The target is a bacterial nucleotidyltransferase domain-containing protein.

Target sequence: MKIHGATKTELNKILKRVIDAYQPEKIILFGSYAYGKPDSDSDLDLLIIKKTSDRFIDRWINIRQIVSDPKRSIPFDPIVLTPEEIEERLAMGDQFVEEIIKKGEVLYAA

Starting nanobody: EVQLVESGGGVVQPGGSLRLSCVASRIPFARFLSAWYRQTPGNQRDWLATIFSNGKQYYADSVKGRFTVSRDNAKNTVYLQMNSLRPEDTALYYCRDYFGDYWGQGTLVTVSS

In silico complex, binder last:
């Protein structure tokens, strides 16, 4: 993990809110903060794995409402997939999802 | 209801180029994340490329350097530029919206001499 200081404080706030309100199966950090070179414009990229029948758009809206914070200065860009959707994408050779699973940092697992 | 329409497929000689388009409609406020896939007679759709709303791009090794994905956010359109086409690129090409889990109907690309 390449997250320190104020950015780590913001990540921990986001994690607590998501875990408490959404109860996901797993949260994985990916992108610059996990295996890249983060800078001041880098997003906090989270993959949230949640068993749900909700549509993609409704999951995204729900997470953004849960973590809404007008004082947050760091960009936050969540992706919410079900375990089945993860398996489907991996079976089709999706290297974006594969990279997250192989190189990402698990921040929470139920 | 999100709709995705692919176009730009056709018949081309080996070494040729084609540009595919995927127009997305009826996306109210969703962030649009799209991907391109192709399907050969073996029935499994293979992932080719993903492009995010902020322009980040990912490619399968089999097409890296030959295919380029791009987007025009004002038109809700993504493009797949395919260069140096080979007979093995013959397939039905699909676009997909990750956030909506929607697929287009596909556009056929045939590369033959």
């Amino acid at each position: 993990m390449k997250i320190h200081g104020a950015t780590k404080t913001e990540l921990n706030k986001i994690l607590k809110r998501v875990i408490d309100a959404y109860q996901p199966e797993k949260i994985i950090l990916f992108g610059s903060y996990a295996y890249g070179k983060p800078d001041s414009d880098s997003d906090l990229d989270l993959l949230i794995i949640k068993k749900t029948s909700d549509r993609f758009i409704d999951r995204w809206i729900n997470i953004r409402q849960i973590v809404s914070d007008p004082k947050r200065s760091i960009p936050f860009d969540p992706i919410v997939l079900t375990p089945e959707e993860i398996e489907e994408r991996l079976a089709m050779g999706d290297q974006f999802v594969e990279e997250i699973i192989k190189k990402g940092e698990v921040l929470y697992a139920a | 209801e999100v709709q995705l329409v692919e176009s730009g497929g056709g018949v081309v000689q080996p070494g040729g180029s084609l540009r595919l388009s995927c127009v997305a409609s009826r996306i109210p406020f969703a962030r649009f994340l799209s991907a391109w896939y192709r399907q050969t007679p073996g029935n499994q759709r293979d992932w080719l490329a993903t492009i995010f709303s902020n322009g980040k791009q990912y490619y399968a090794d089999s097409v890296k350097g030959r295919f380029t994905v791009s987007r025009d956010n004002a038109k809700n359109t993504v493009y797949l530029q395919m260069n140096s086409l080979r007979p093995e690129d013959t397939a039905l090409y699909y676009c997909r919206d990750y956030f909506g889990d929607y697929w287009g109907q596909g556009t056929l690309v045939t590369v033959s001499s």

All structures and outcomes here are computed predictions, not measurements.

## Mutant 1: G100S/D101G

The starting nanobody is our first baseline. G100S/D101G changes two of its CDR3 residues (numbered sequentially along the chain), neither in steady contact with the target. The predicted binding verdict is unfavorable. The mutant has no reliable bound pose; moving a glycine may alter the loop's preferred shape.

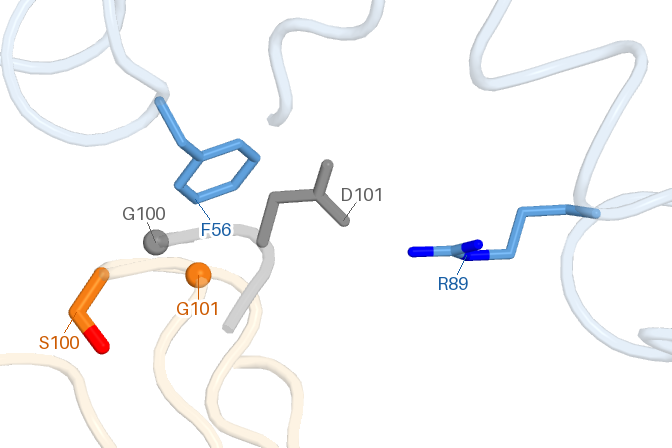
G100S/D101G near target F56 and R89, with old side chains gray, new ones orange and target residues blue. Here and below, any dashes link polar atoms that lie close in one sampled model; a bond that most other predictions lack is treated as absent in the text.

## Mutant 2: Y59E/D97S

Y59E replaces a CDR2 tyrosine that grazes target Q95, and D97S a CDR3 aspartate with no lasting contact. The modelled complex binds far less tightly than the baseline. Its geometry is uncertain, and the sparse original contacts do not explain the loss.

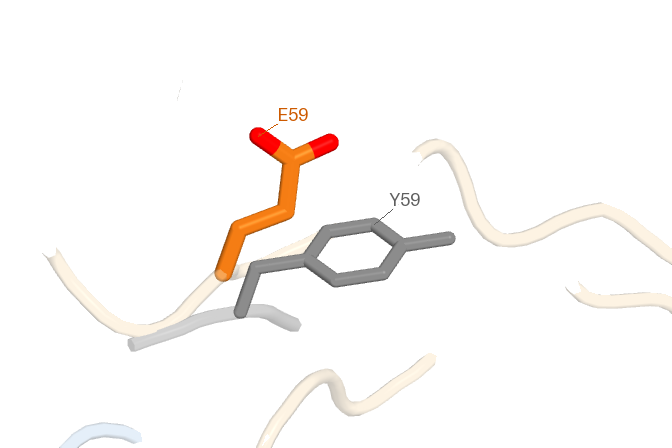
Y59E, with no target residue close enough to draw.

## Mutant 3: F99I/D101W

In CDR3, F99I removes a ring that rests against target F56, while D101W adds bulk at a position without a steady partner. The pair seems to diminish predicted affinity sharply. No clear pose emerges. Lost ring packing or crowding by tryptophan could be responsible.

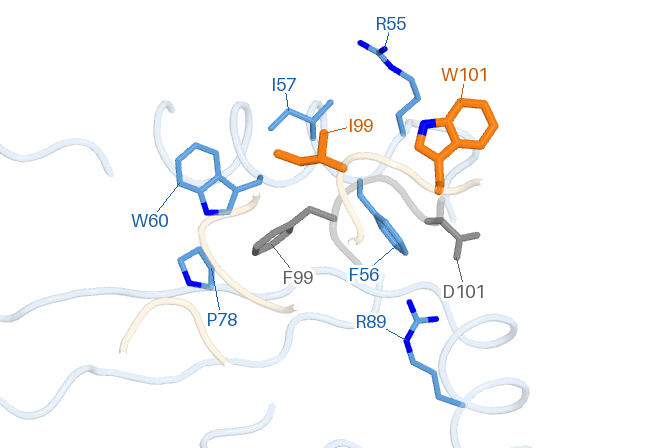
F99I/D101W laid onto the baseline pose, with target residues including F56, W60 and R89.

## Mutant 4: Y98W/G100V

Y98W/G100V enlarges two CDR3 residues. Binder Y98 lies against target R89, D94 and F96 and hydrogen-bonds to that aspartate; binder G100 has no steady contact. The computed verdict is strongly unfavorable, and the nanobody cannot be placed reliably. Tryptophan may fit the tyrosine's site poorly, or valine may strain the loop.

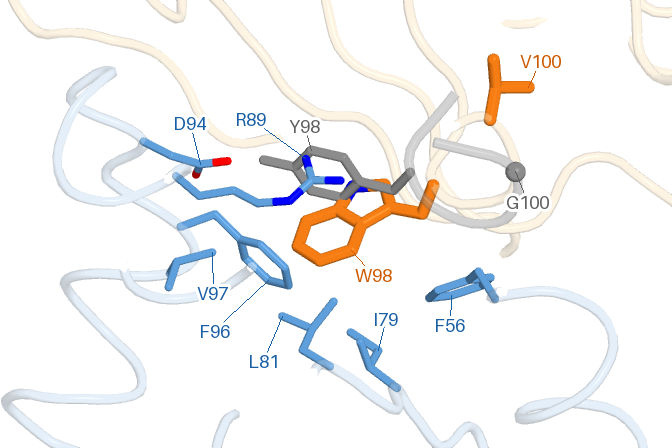
Y98W/G100V with target residues including R89, D94 and F96.

## Mutant 5: S53P

S53P replaces a CDR2 serine that has no steady contact with the target. The complex is predicted to bind more tightly, and this mutant becomes the baseline. Proline makes no steady contact either, so the benefit is probably indirect. Its ring restricts the backbone and may hold CDR2 in a useful shape.

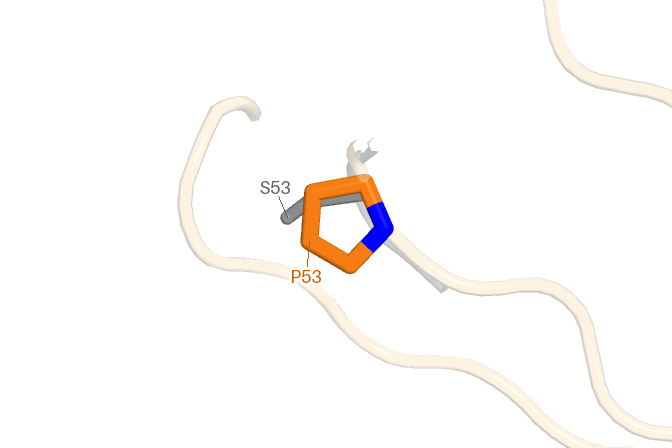
S53P, with no target residue near enough to show.

## Mutant 6: Y98L

Y98L removes the ring lying against target R89, D94 and F96, along with its hydroxyl. The edit seems to diminish predicted affinity. Leucine keeps only the packing against target R89, losing the hydrogen bond to target D94 and a backbone hydrogen bond to target R89. The site appears to reward tyrosine's combination of a broad ring and a polar tip.

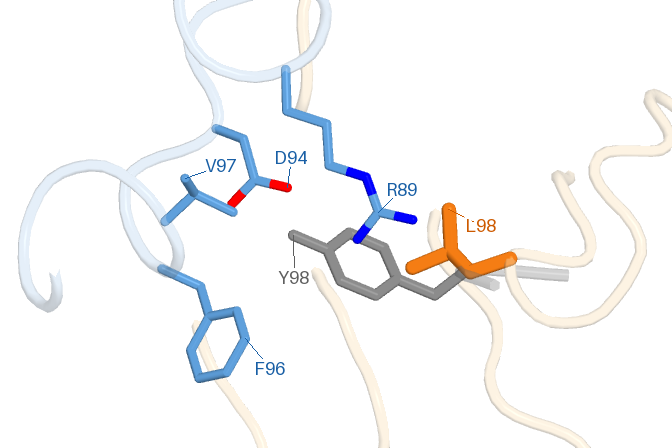
Y98L with target R89, D94, F96 and V97.

## Mutant 7: F99K/Y102L

F99K puts a flexible, positive side chain in place of the ring on target F56, and Y102L replaces a CDR3 tyrosine that brushes target R55. The predicted verdict is strongly unfavorable. With no dependable pose and two simultaneous edits, we cannot assign the loss to either.

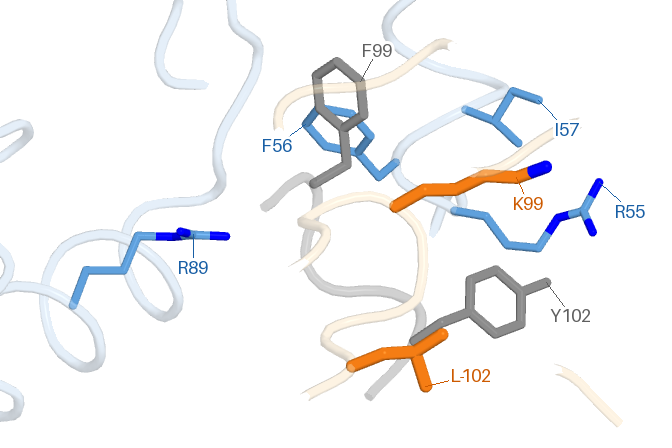
F99K/Y102L with target R55, F56, I57 and R89.

## Mutant 8: F99K/D101G

F99K again removes the ring from target F56, now paired with D101G, which deletes a carboxylate lacking a steady partner. The modelled complex binds more tightly than the baseline, and both edits are carried forward alongside S53P.

Binder K99 forms a salt bridge with target D77, and binder G101 lightly touches target F56. The new charge pair plausibly helps, and glycine may let the loop accommodate it. Notice that each edit has already appeared in a losing pair: an edit must be judged with its companions.

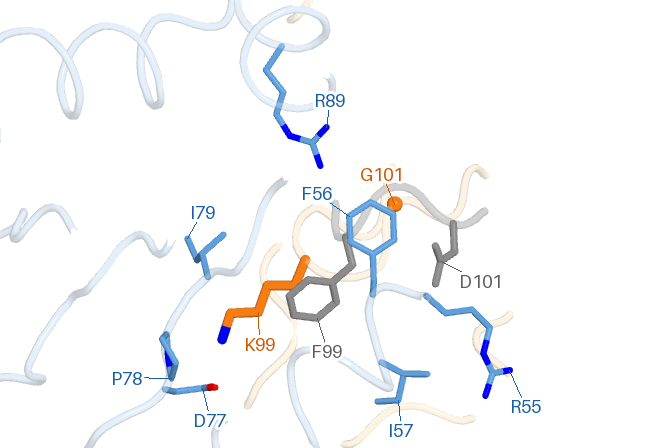
F99K/D101G with target residues including F56, D77 and I79.

## Mutant 9: Y58Q

Y58Q exchanges a CDR2 ring that leans on target F96 for a polar amide. This single edit seems to diminish predicted affinity greatly, leaving no trustworthy pose. Glutamine probably cannot supply the flat, nonpolar surface that suits a phenylalanine.

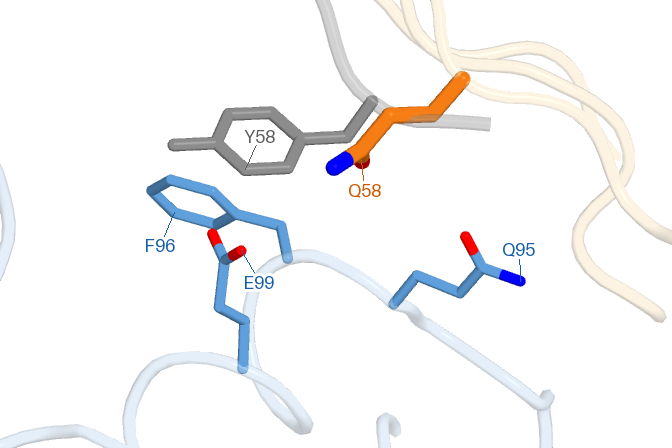
Y58Q with target Q95, F96 and E99.

## Mutant 10: F52I/Y98L

F52I/Y98L removes two rings that touch target F96, one from CDR2 and one from CDR3; the tyrosine also engages target R89 and D94. The computed verdict is strongly unfavorable, with the binding geometry unresolved. Y98L is costly alone in an earlier baseline, so it likely contributes here.

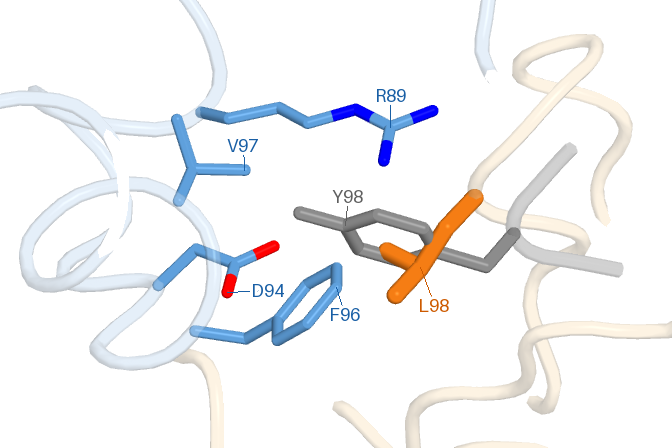
Y98L with target R89, D94, F96 and V97.

## Mutant 11: K99M/G101R

K99M removes the charge paired with target D77, while G101R puts a long, positive side chain where glycine skims target F56. The complex is predicted to bind far less tightly than the baseline and has no settled pose. Methionine cannot form the salt bridge, and arginine may crowd the loop or be repelled by target R55 and R89.

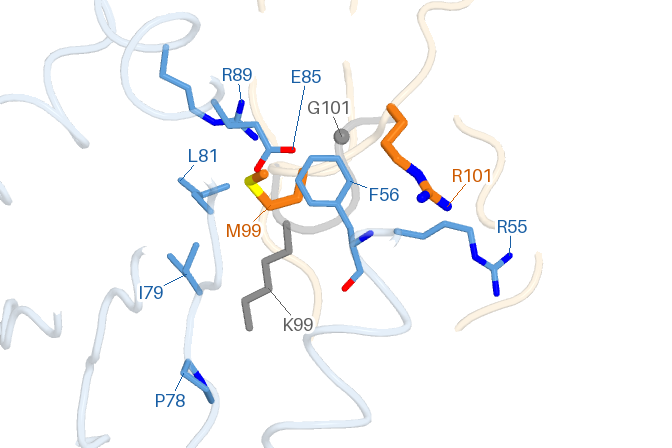
K99M/G101R laid onto the baseline pose, with target residues including R55, F56 and R89.

## Mutant 12: Y58H/K99T

Y58H sets a smaller, more polar ring in place of the one on target F96, and K99T replaces the lysine paired with target D77. Together they seem to diminish computed affinity severely. No reliable pose is available, but weaker packing and a missing salt bridge could both contribute.

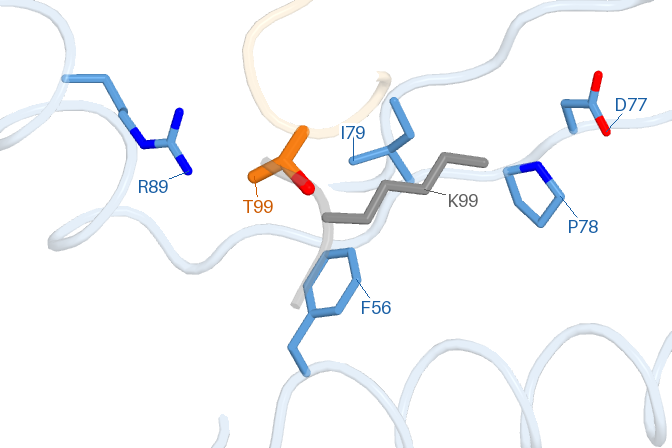
K99T with target residues including D77, P78 and I79.

## Mutant 13: L33I/F52I

L33I reshapes a CDR1 side chain that contacts target I79, and F52I replaces a CDR2 ring resting on target F96. The predicted verdict is favorable, and both edits join the baseline.

Binder I33 reaches both target I79 and F96, while binder I52 retains contact with that phenylalanine. Elsewhere, binder R31 trades packing on target W60 for a salt bridge with target D43. Binder Y37 gains a hydrogen bond to target R89, binder W47 gains packing against target M92, and binder D61 loses its hydrogen bonding to target Q95.

The branched side chains may fit this hydrophobic patch better and let the interface resettle, although neither edit can be credited alone. Position 52 evidently does not require a ring in this setting.

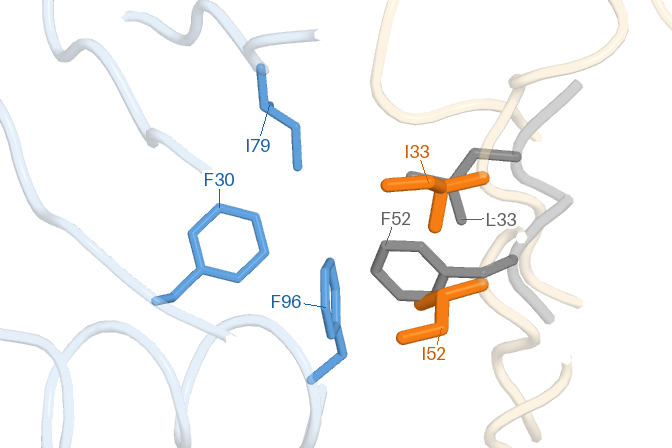
L33I/F52I with target F30, I79 and F96.

## Mutant 14: R96Y/Y98L

R96Y replaces a CDR3 arginine that forms a salt bridge with target E88 but lies against the like-charged target R89. Y98L replaces a tyrosine now touching target I79, R89, D94, F96 and V97. The modelled complex binds less tightly than the baseline.

Binder Y96 packs against and hydrogen-bonds to target R89, without the salt bridge. Binder L98 loses target D94 and V97. Although binder Y37 picks up a hydrogen bond to target D94, binder W47 and W103 stop packing against target M92, and binder D97 loses a backbone hydrogen bond to target R89. Given mutant 6, leucine is the likelier cause.

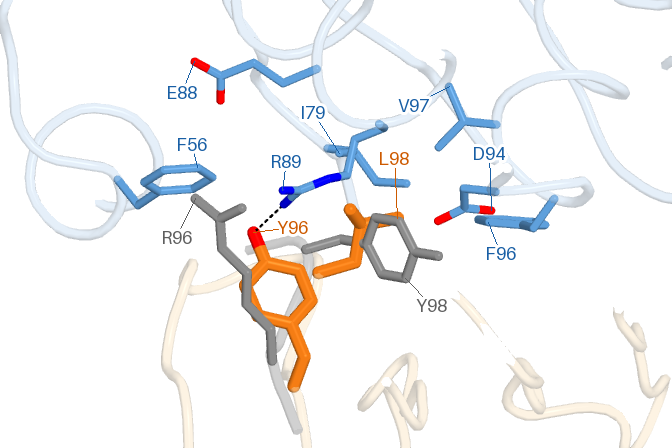
R96Y/Y98L with target residues including E88, R89, D94 and F96.

## Mutant 15: F32L/R96Y

F32L changes a CDR1 residue without steady target contact, while R96Y again removes the arginine beside target E88 and R89. The pair seems to leave predicted affinity about intact, and the baseline is kept.

Binder L32 also finds no steady partner, and binder Y96 hydrogen-bonds to target R89. Among other shifts, binder Y37 moves its hydrogen bond from target R89 to target D94. Relief of charge repulsion and new hydrogen bonding may offset the lost salt bridge.

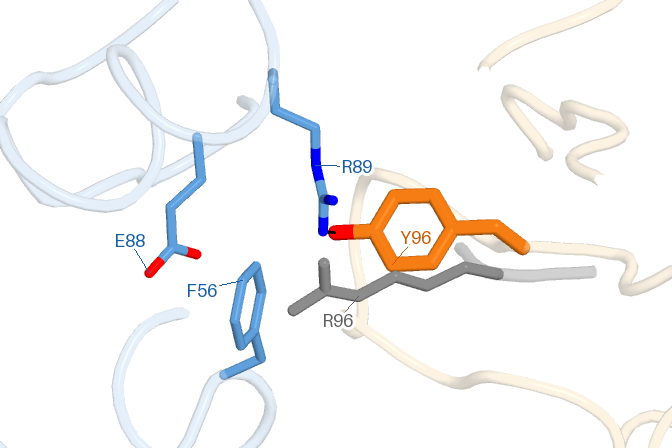
R96Y with target F56, E88 and R89.

## Mutant 16: I33V/Y98F

I33V shortens the side chain touching target I79 and F96, and Y98F removes the hydroxyl that bonds to target D94. The computed verdict is strongly unfavorable, with no convincing pose. Even conservative edits can be costly: the missing hydrogen bond, looser packing or both may be responsible.

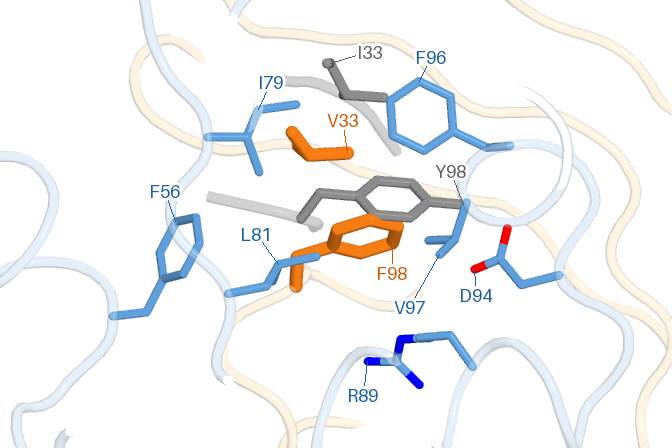
I33V/Y98F with target residues including I79, D94 and F96.

## What the predictions favor

The best design is mutant 13, which carries L33I/F52I/S53P/F99K/D101G. It has a confidently modelled interface and is predicted to bind far better than the start.

Final sequence: EVQLVESGGGVVQPGGSLRLSCVASRIPFARFISAWYRQTPGNQRDWLATIIPNGKQYYADSVKGRFTVSRDNAKNTVYLQMNSLRPEDTALYYCRDYKGGYWGQGTLVTVSS

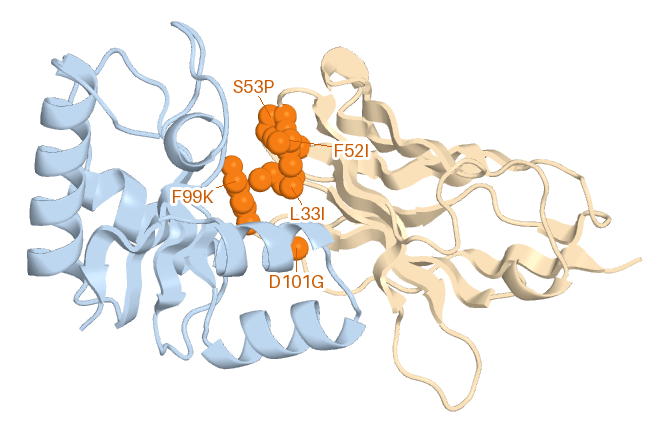
The final complex, with the target pale blue, the binder pale orange and side chains that differ from the start as orange spheres.

The predictions favor a hydrophobic cluster around target F96 and I79: isoleucines at binder positions 33 and 52, and tyrosines at 58 and 98. These tyrosines also hydrogen-bond to target E99 and D94, respectively. Framework residues Y37, W47 and W103 of the binder cover target M92, though no mutant tests them.

Around this cluster, positive side chains meet the target's acids. Binder K99 pairs with target D77, and binder R31, K56 and R96 pair with target D43, E99 and E88, respectively. Binder position 96 also tolerates tyrosine, at least alongside F32L. In the binder's loops, the predictions favor proline at 53, and glycine at 101 together with lysine at 99.

They argue against replacing binder Y58 or Y98. They also disfavor the tested pairs that remove binder K99 or put larger side chains at 100 or 101, although those edits are never tried alone.